# Substitutions in a minibinder for a Clostridioides regulator

The target is a helix-turn-helix transcriptional regulator from Clostridioides.

Target sequence: MNLDRLKELRESRGYTQQMLSTYINMSTSTYNDKEKGKTSFKIEELEKIAKLLKFTKEEIFELLDLD

Starting binder sequence: SDREALEEIMRLTRKALRKAKRIARTATTDAAENAINAFLVFLSYLRAEAEQLVDSGEALRLIQETKEKSEKLLKKVLKRKAEEAAAASQ

Modelled complex:
Amino acid sequence: MNLDRLKELRESRGYTQQMLSTYINMSTSTYNDKEKGKTSFKIEELEKIAKLLKFTKEEIFELLDLD
Amino acid sequence: SDREALEEIMRLTRKALRKAKRIARTATTDAAENAINAFLVFLSYLRAEAEQLVDSGEALRLIQETKEKSEKLLKKVLKRKAEEAAAASQ
């Protein structure tokens, strides 16, 4: 997963890590670990983020960042 | 046109599956799990789009088959992750 792109999409839409972590019901430090790639996101967490940030299918495809 | 949109959906589905398979083999287990979970979310978006198009049966079948393959990949990654955690605790 392209975590740098996830960070860019979050920031460009004006969301802090704290705003996202609150929305998906986790601590900000837990969210930061996931966004840095120390731990993995669960499907339901990614679905909530995509819904909140209103990702298009093209943006989700960019997050697949496979190379 | 609907035909062109369905062809693009199927192309993206195949491309993303190939990429997910490579990551499942080569990345750390956390990175592989993240990638497969993101791919499953992507498939749900493609399915929702295809369901609104005329003559979408072929694309919907490809999406469903790809979802099943991705779930099998996820199970393998989670099994490998559990084995690595057990080895690290010994």

Every structure here is predicted, and every outcome comes from scoring those predicted interfaces rather than from measurement.

## 1. F42Y

Problem: What happens when F42, on binder helix 2, becomes tyrosine?

Solution: The modelled interaction gets stronger, making F42Y the current lead. Both rings lie against target K57, I60, F61 and L64, while binder L12 loses contact with target F61. The added hydroxyl shows no new hydrogen bond, so the contacts leave the gain unexplained.

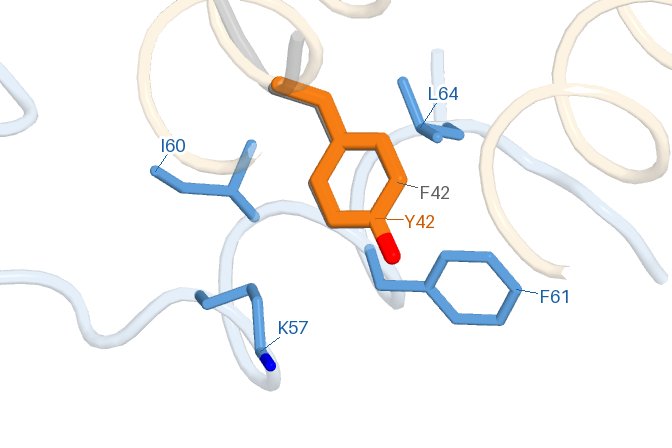
F42Y beside target K57, I60, F61 and L64, with the old side chain gray, the new one orange and target residues blue. Here and below, any dashes link polar atoms that lie close in one sampled model; only those that persist from model to model count as bonds in the text.

## 2. F39Y

Problem: How does the same substitution fare one turn earlier, as F39Y?

Solution: This design is inferior by the score, so F39 stays. Phenylalanine touches target L64; tyrosine reaches target L66 too, and binder Y45 gains contact with target A50. These additions do not explain the decline, though a polar hydroxyl may be poorly suited to leucine neighbours.

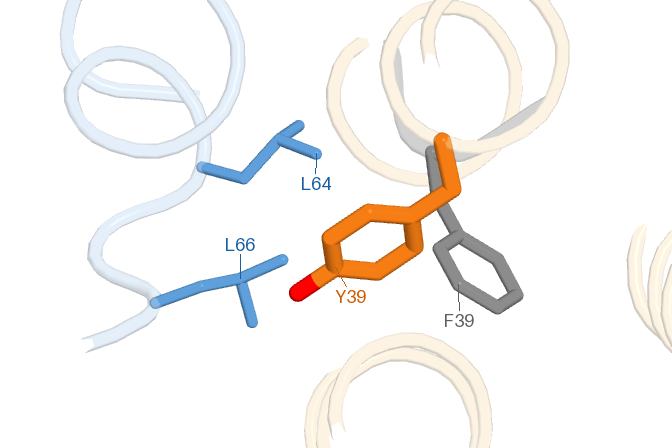
F39Y with target L64 and L66.

## 3. Y45G

Problem: Y45G removes a side chain from binder helix 2. What follows?

Solution: The modelled interaction gets far weaker, and Y45 is kept. Tyrosine rests against target I60, whereas the glycine design cannot be placed reliably on the target. Both the lost ring and glycine's tendency to loosen helices could contribute.

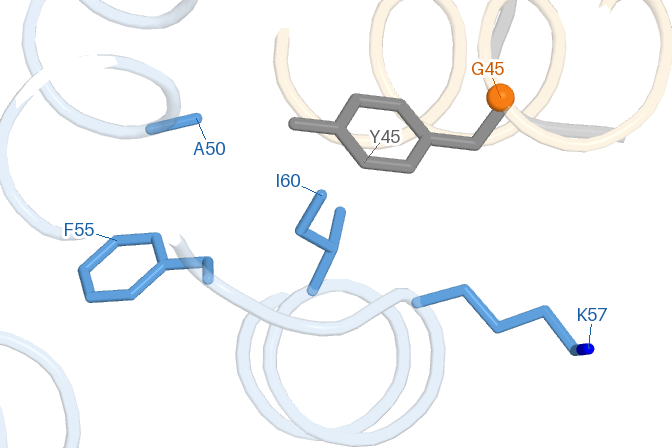
Y45G near target A50, F55, K57 and I60.

## 4. N37A

Problem: What is the effect of trimming an amide on binder helix 2 with N37A?

Solution: By the score, N37A is inferior to the current lead and is dropped. Alanine still touches target I43 but cannot make asparagine's hydrogen bond to the backbone of target F41. That bond probably helps anchor the helix to this target loop.

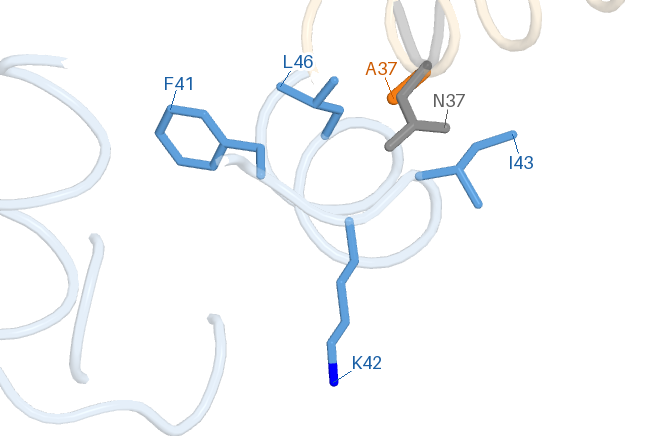
N37A alongside target F41, K42, I43 and L46.

## 5. D30Q

Problem: D30Q swaps an acid for a longer, neutral amide early in binder helix 2. How does it compare?

Solution: The score is essentially unchanged, and D30 remains. Aspartate only grazes target K38 and S40. Glutamine contacts target K38, T39 and S40, hydrogen-bonding to S40 and the T39 backbone. Binder A16 also meets target F61, and binder A27 meets target L66. Extra contacts alone do not guarantee a predicted gain.

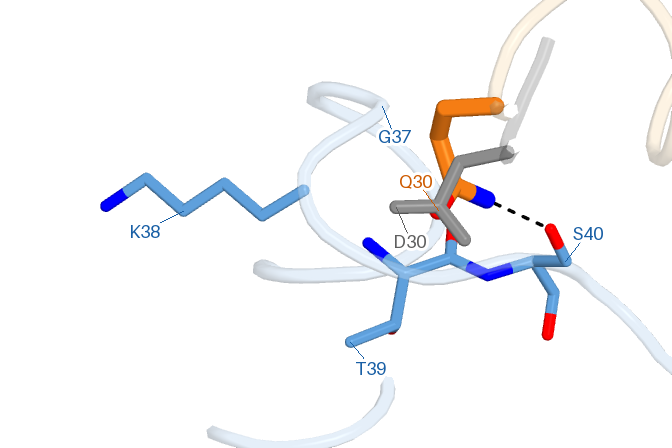
D30Q with target G37, K38, T39 and S40.

## 6. Y45W

Problem: What does a larger ring on binder helix 2 do in Y45W?

Solution: The design is far inferior by the score and is set aside. Tyrosine contacts target I60, but tryptophan yields no dependable model of the complex. Since glycine also fares badly, this site seems to suit tyrosine's particular size and shape.

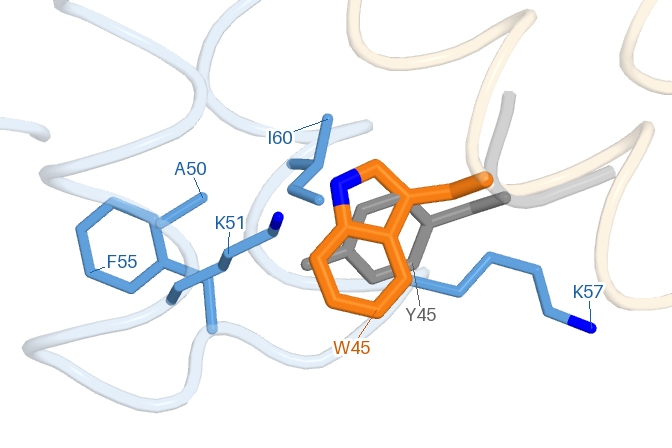
Y45W near target A50, K51, F55, K57 and I60.

## 7. N34S

Problem: N34S shortens a polar side chain on binder helix 2. What is the result?

Solution: The modelled interaction gets much stronger, and N34S joins F42Y in the current lead. Serine keeps the hydrogen bond to the target F41 backbone while trading contact with target S40 for target M1. Binder N37 also gains contact with target K42. The smaller residue may let the helix sit more comfortably against the loop.

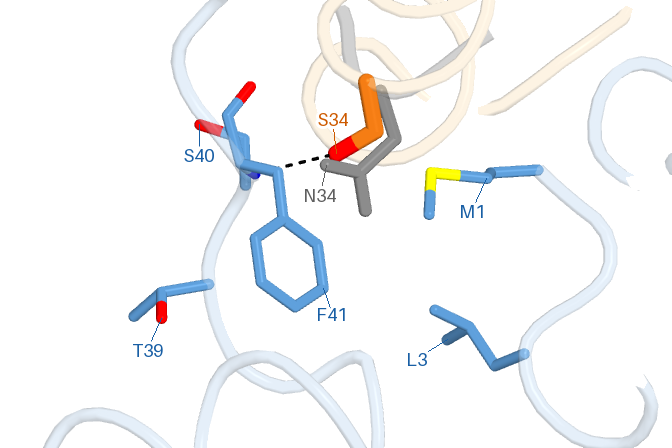
N34S among target M1, L3, T39, S40 and F41.

## 8. E49Q

Problem: How does the design respond when E49Q neutralizes a charge late in binder helix 2?

Solution: A far weaker modelled interaction results, so E49 stays. Both side chains touch target K57, but only glutamate forms a salt bridge with that positively charged lysine. Their similar shapes point to charge as the likely cause.

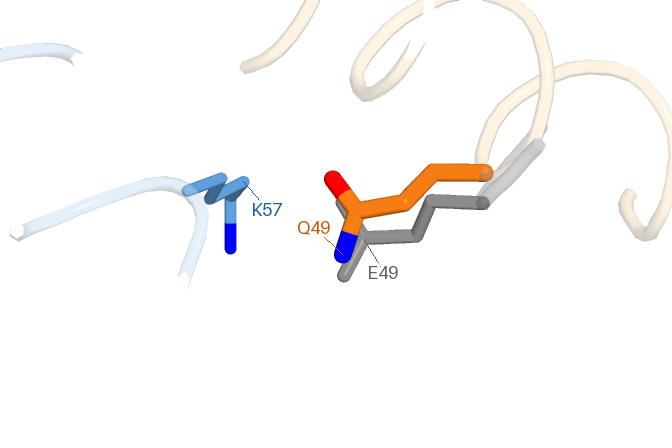
E49Q beside target K57.

## 9. E49I

Problem: What about a branched hydrophobic residue at that position, E49I?

Solution: E49I scores as far inferior and is not kept. Isoleucine cannot reproduce glutamate's salt bridge to target K57, a plausible reason for the loss. The predicted complex is too uncertain to show its contacts.

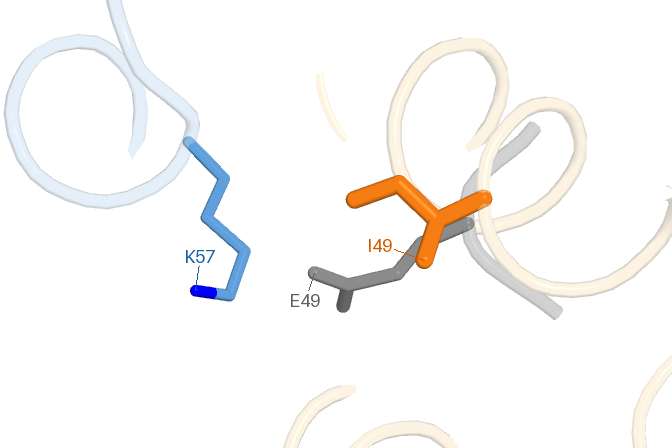
E49I with target K57.

## 10. E49F

Problem: How does an aromatic ring perform there, in E49F?

Solution: The modelled interaction weakens sharply, leaving E49 in place. No trustworthy arrangement of the complex emerges. A ring can lie along a lysine's carbon chain, but the substitutions tried here all suggest that target K57 favors a negatively charged partner.

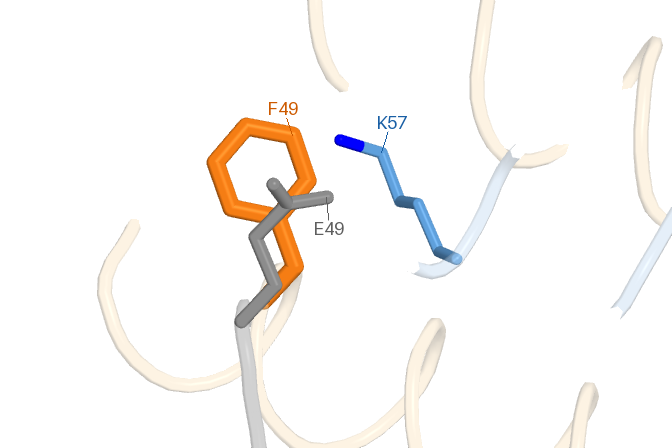
E49F next to target K57.

## 11. S34V

Problem: S34V puts a nonpolar, branched residue on binder helix 2. What happens?

Solution: This design is far inferior by the score, and S34 is retained. Serine touches target M1 and bonds to the target F41 backbone; with valine, the binder's placement is unresolved. Valine's side chain cannot hydrogen-bond, and its branching may crowd the loop.

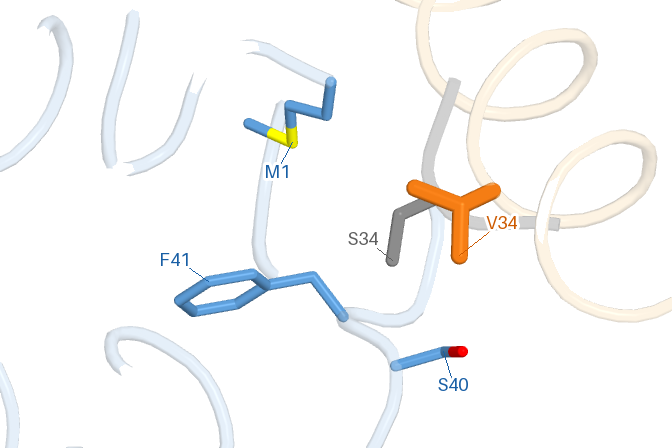
S34V near target M1, S40 and F41.

## 12. K19A

Problem: What comes of cutting back a lysine on binder helix 1 with K19A?

Solution: K19A is superior by the score and enters the current lead. Lysine's salt bridge to target D65 gives way to an alanine contact with target L66. Binder L12 regains target F61, binder K15 shifts from target F61 to L66, and binder I23 loses target L66. This rearranged packing may outweigh the lost charge pair.

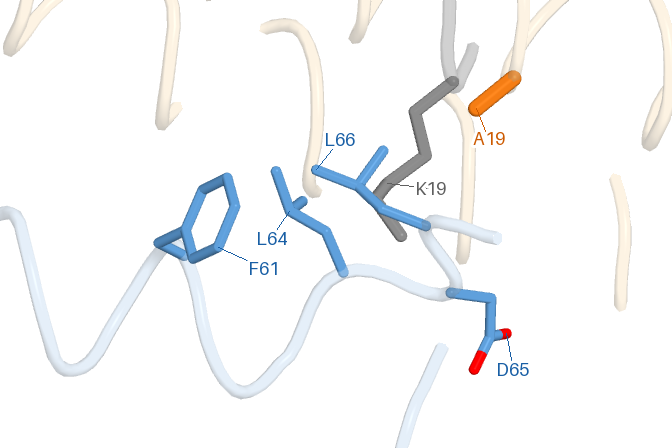
K19A with target F61, L64, D65 and L66.

## 13. I23E

Problem: I23E introduces an acid a turn further along binder helix 1. How does it fare?

Solution: The modelled interaction holds about level, and I23 stays. Isoleucine only brushes target D65, while glutamate brings a like charge near it. The expected repulsion does not show in the outcome, perhaps because this position is peripheral.

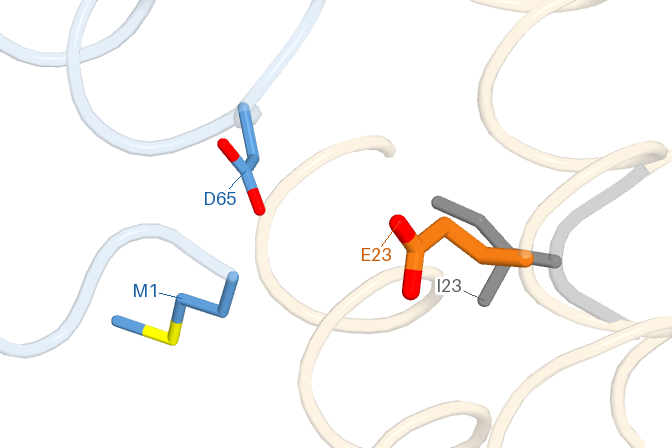
I23E beside target M1 and D65.

## 14. Y42M

Problem: What happens when Y42M replaces a ring on binder helix 2 with a flexible chain?

Solution: The modelled interaction becomes much weaker, so Y42 remains. Methionine keeps target I60, F61 and L64 but loses target K57. Binder Y45 also loses its hydrogen bond to the target F55 backbone and its contact with target T56, and binder A38 leaves target M1. The ring may help position its neighbours.

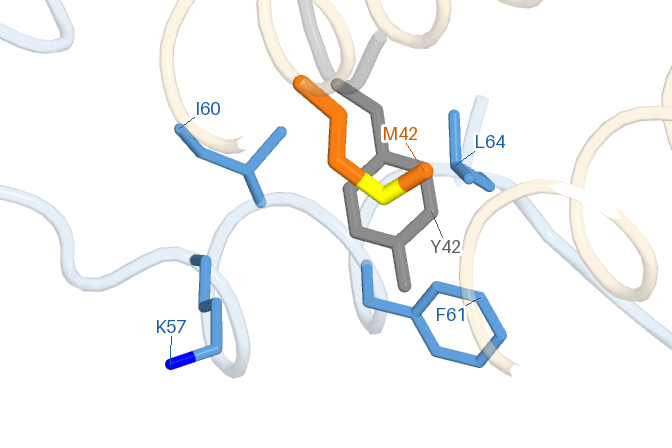
Y42M among target K57, I60, F61 and L64.

## 15. A35F

Problem: A35F adds a bulky ring to binder helix 2. What is its effect?

Solution: The design is superior by the score, and the current lead takes up A35F. Alanine scarcely reaches target M1, whereas phenylalanine settles against target L64 and L66. Binder A19 loses its contact with target L66, but covering these leucines with a nonpolar ring probably more than compensates.

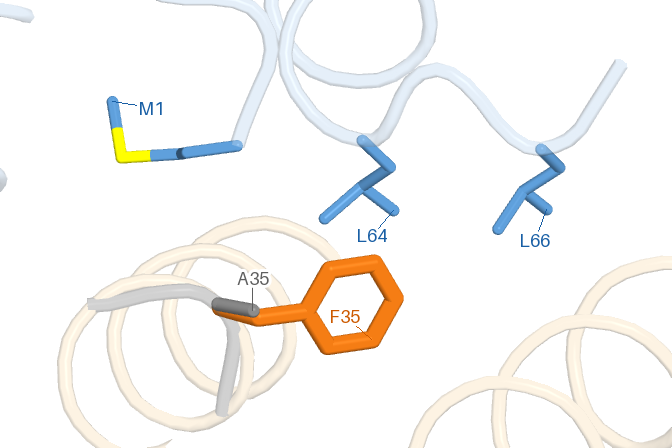
A35F with target M1, L64 and L66.

## 16. N37I

Problem: How does N37I, a hydrophobic residue of similar size on binder helix 2, compare?

Solution: By the score it is far inferior, so N37 is kept. Isoleucine preserves contact with target K42 and I43 but loses the bond to the target F41 backbone. Although binder V41 gains target E47, binder D30 loses target T39 and S40, and binder E33 loses its salt bridge to target K42. As with alanine, the missing hydrogen bond is a likely cause.

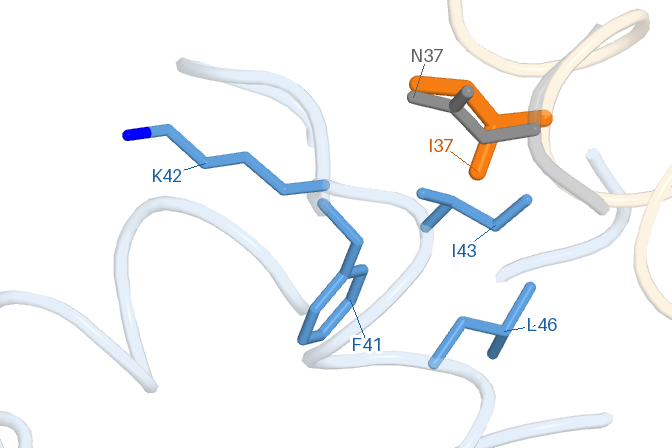
N37I alongside target F41, K42, I43 and L46.

## 17. S34D

Problem: What follows when S34D exchanges a hydroxyl for a carboxylate on binder helix 2?

Solution: The modelled interaction gets far weaker, and S34 stays. Aspartate still bonds to the target F41 backbone but, like asparagine, touches target S40 instead of M1. Binder N37 loses target K42. The hydrogen bond alone appears insufficient, with small size and perhaps neutrality also mattering.

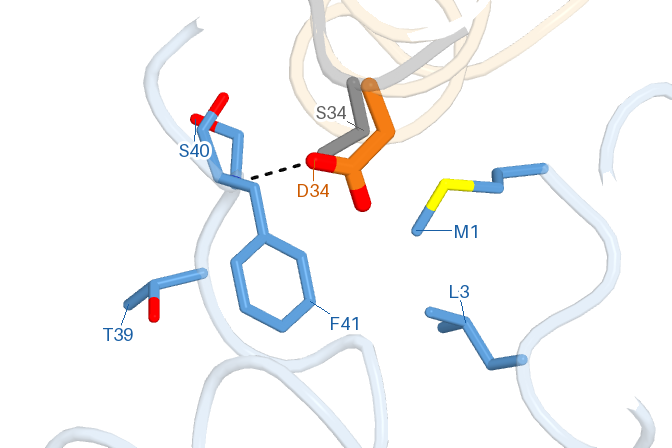
S34D among target M1, L3, T39, S40 and F41.

## The resulting design

The best design overall carries K19A, N34S, A35F and F42Y. Its interface is confidently predicted, and its modelled interaction is far stronger than that of the start.

Final binder sequence: SDREALEEIMRLTRKALRAAKRIARTATTDAAESFINAFLVYLSYLRAEAEQLVDSGEALRLIQETKEKSEKLLKKVLKRKAEEAAAASQ

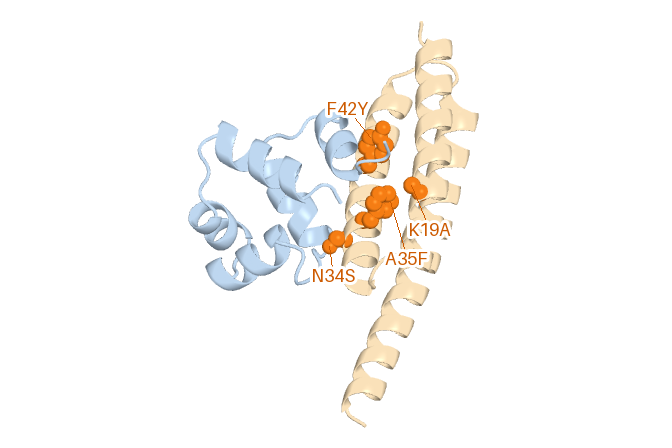
The whole final complex, with the target pale blue, the binder pale orange and side chains that differ from the start as orange spheres.

## What this target wants from a binder

The predictions favor an interface carried mainly by binder helix 2. Its aromatic residues cover a largely hydrophobic surface: F35 and F39 by target L64, Y42 across target K57, I60, F61 and L64, and Y45 against target I60, with a hydrogen bond to the target F55 backbone.

Polar anchors complete the fit. The models prefer a small serine at binder position 34 and asparagine at 37, both bonding to the target F41 backbone, and a negative charge at binder position 49 facing target K57. On binder helix 1, alanine is favored over lysine at 19.

The predictions argue against larger or nonpolar residues at binder position 34, nonpolar ones at 37, a ring hydroxyl at 39, methionine at 42, glycine or tryptophan at 45, and neutral residues at 49. The substitutions tried at binder positions 23 and 30 make little predicted difference.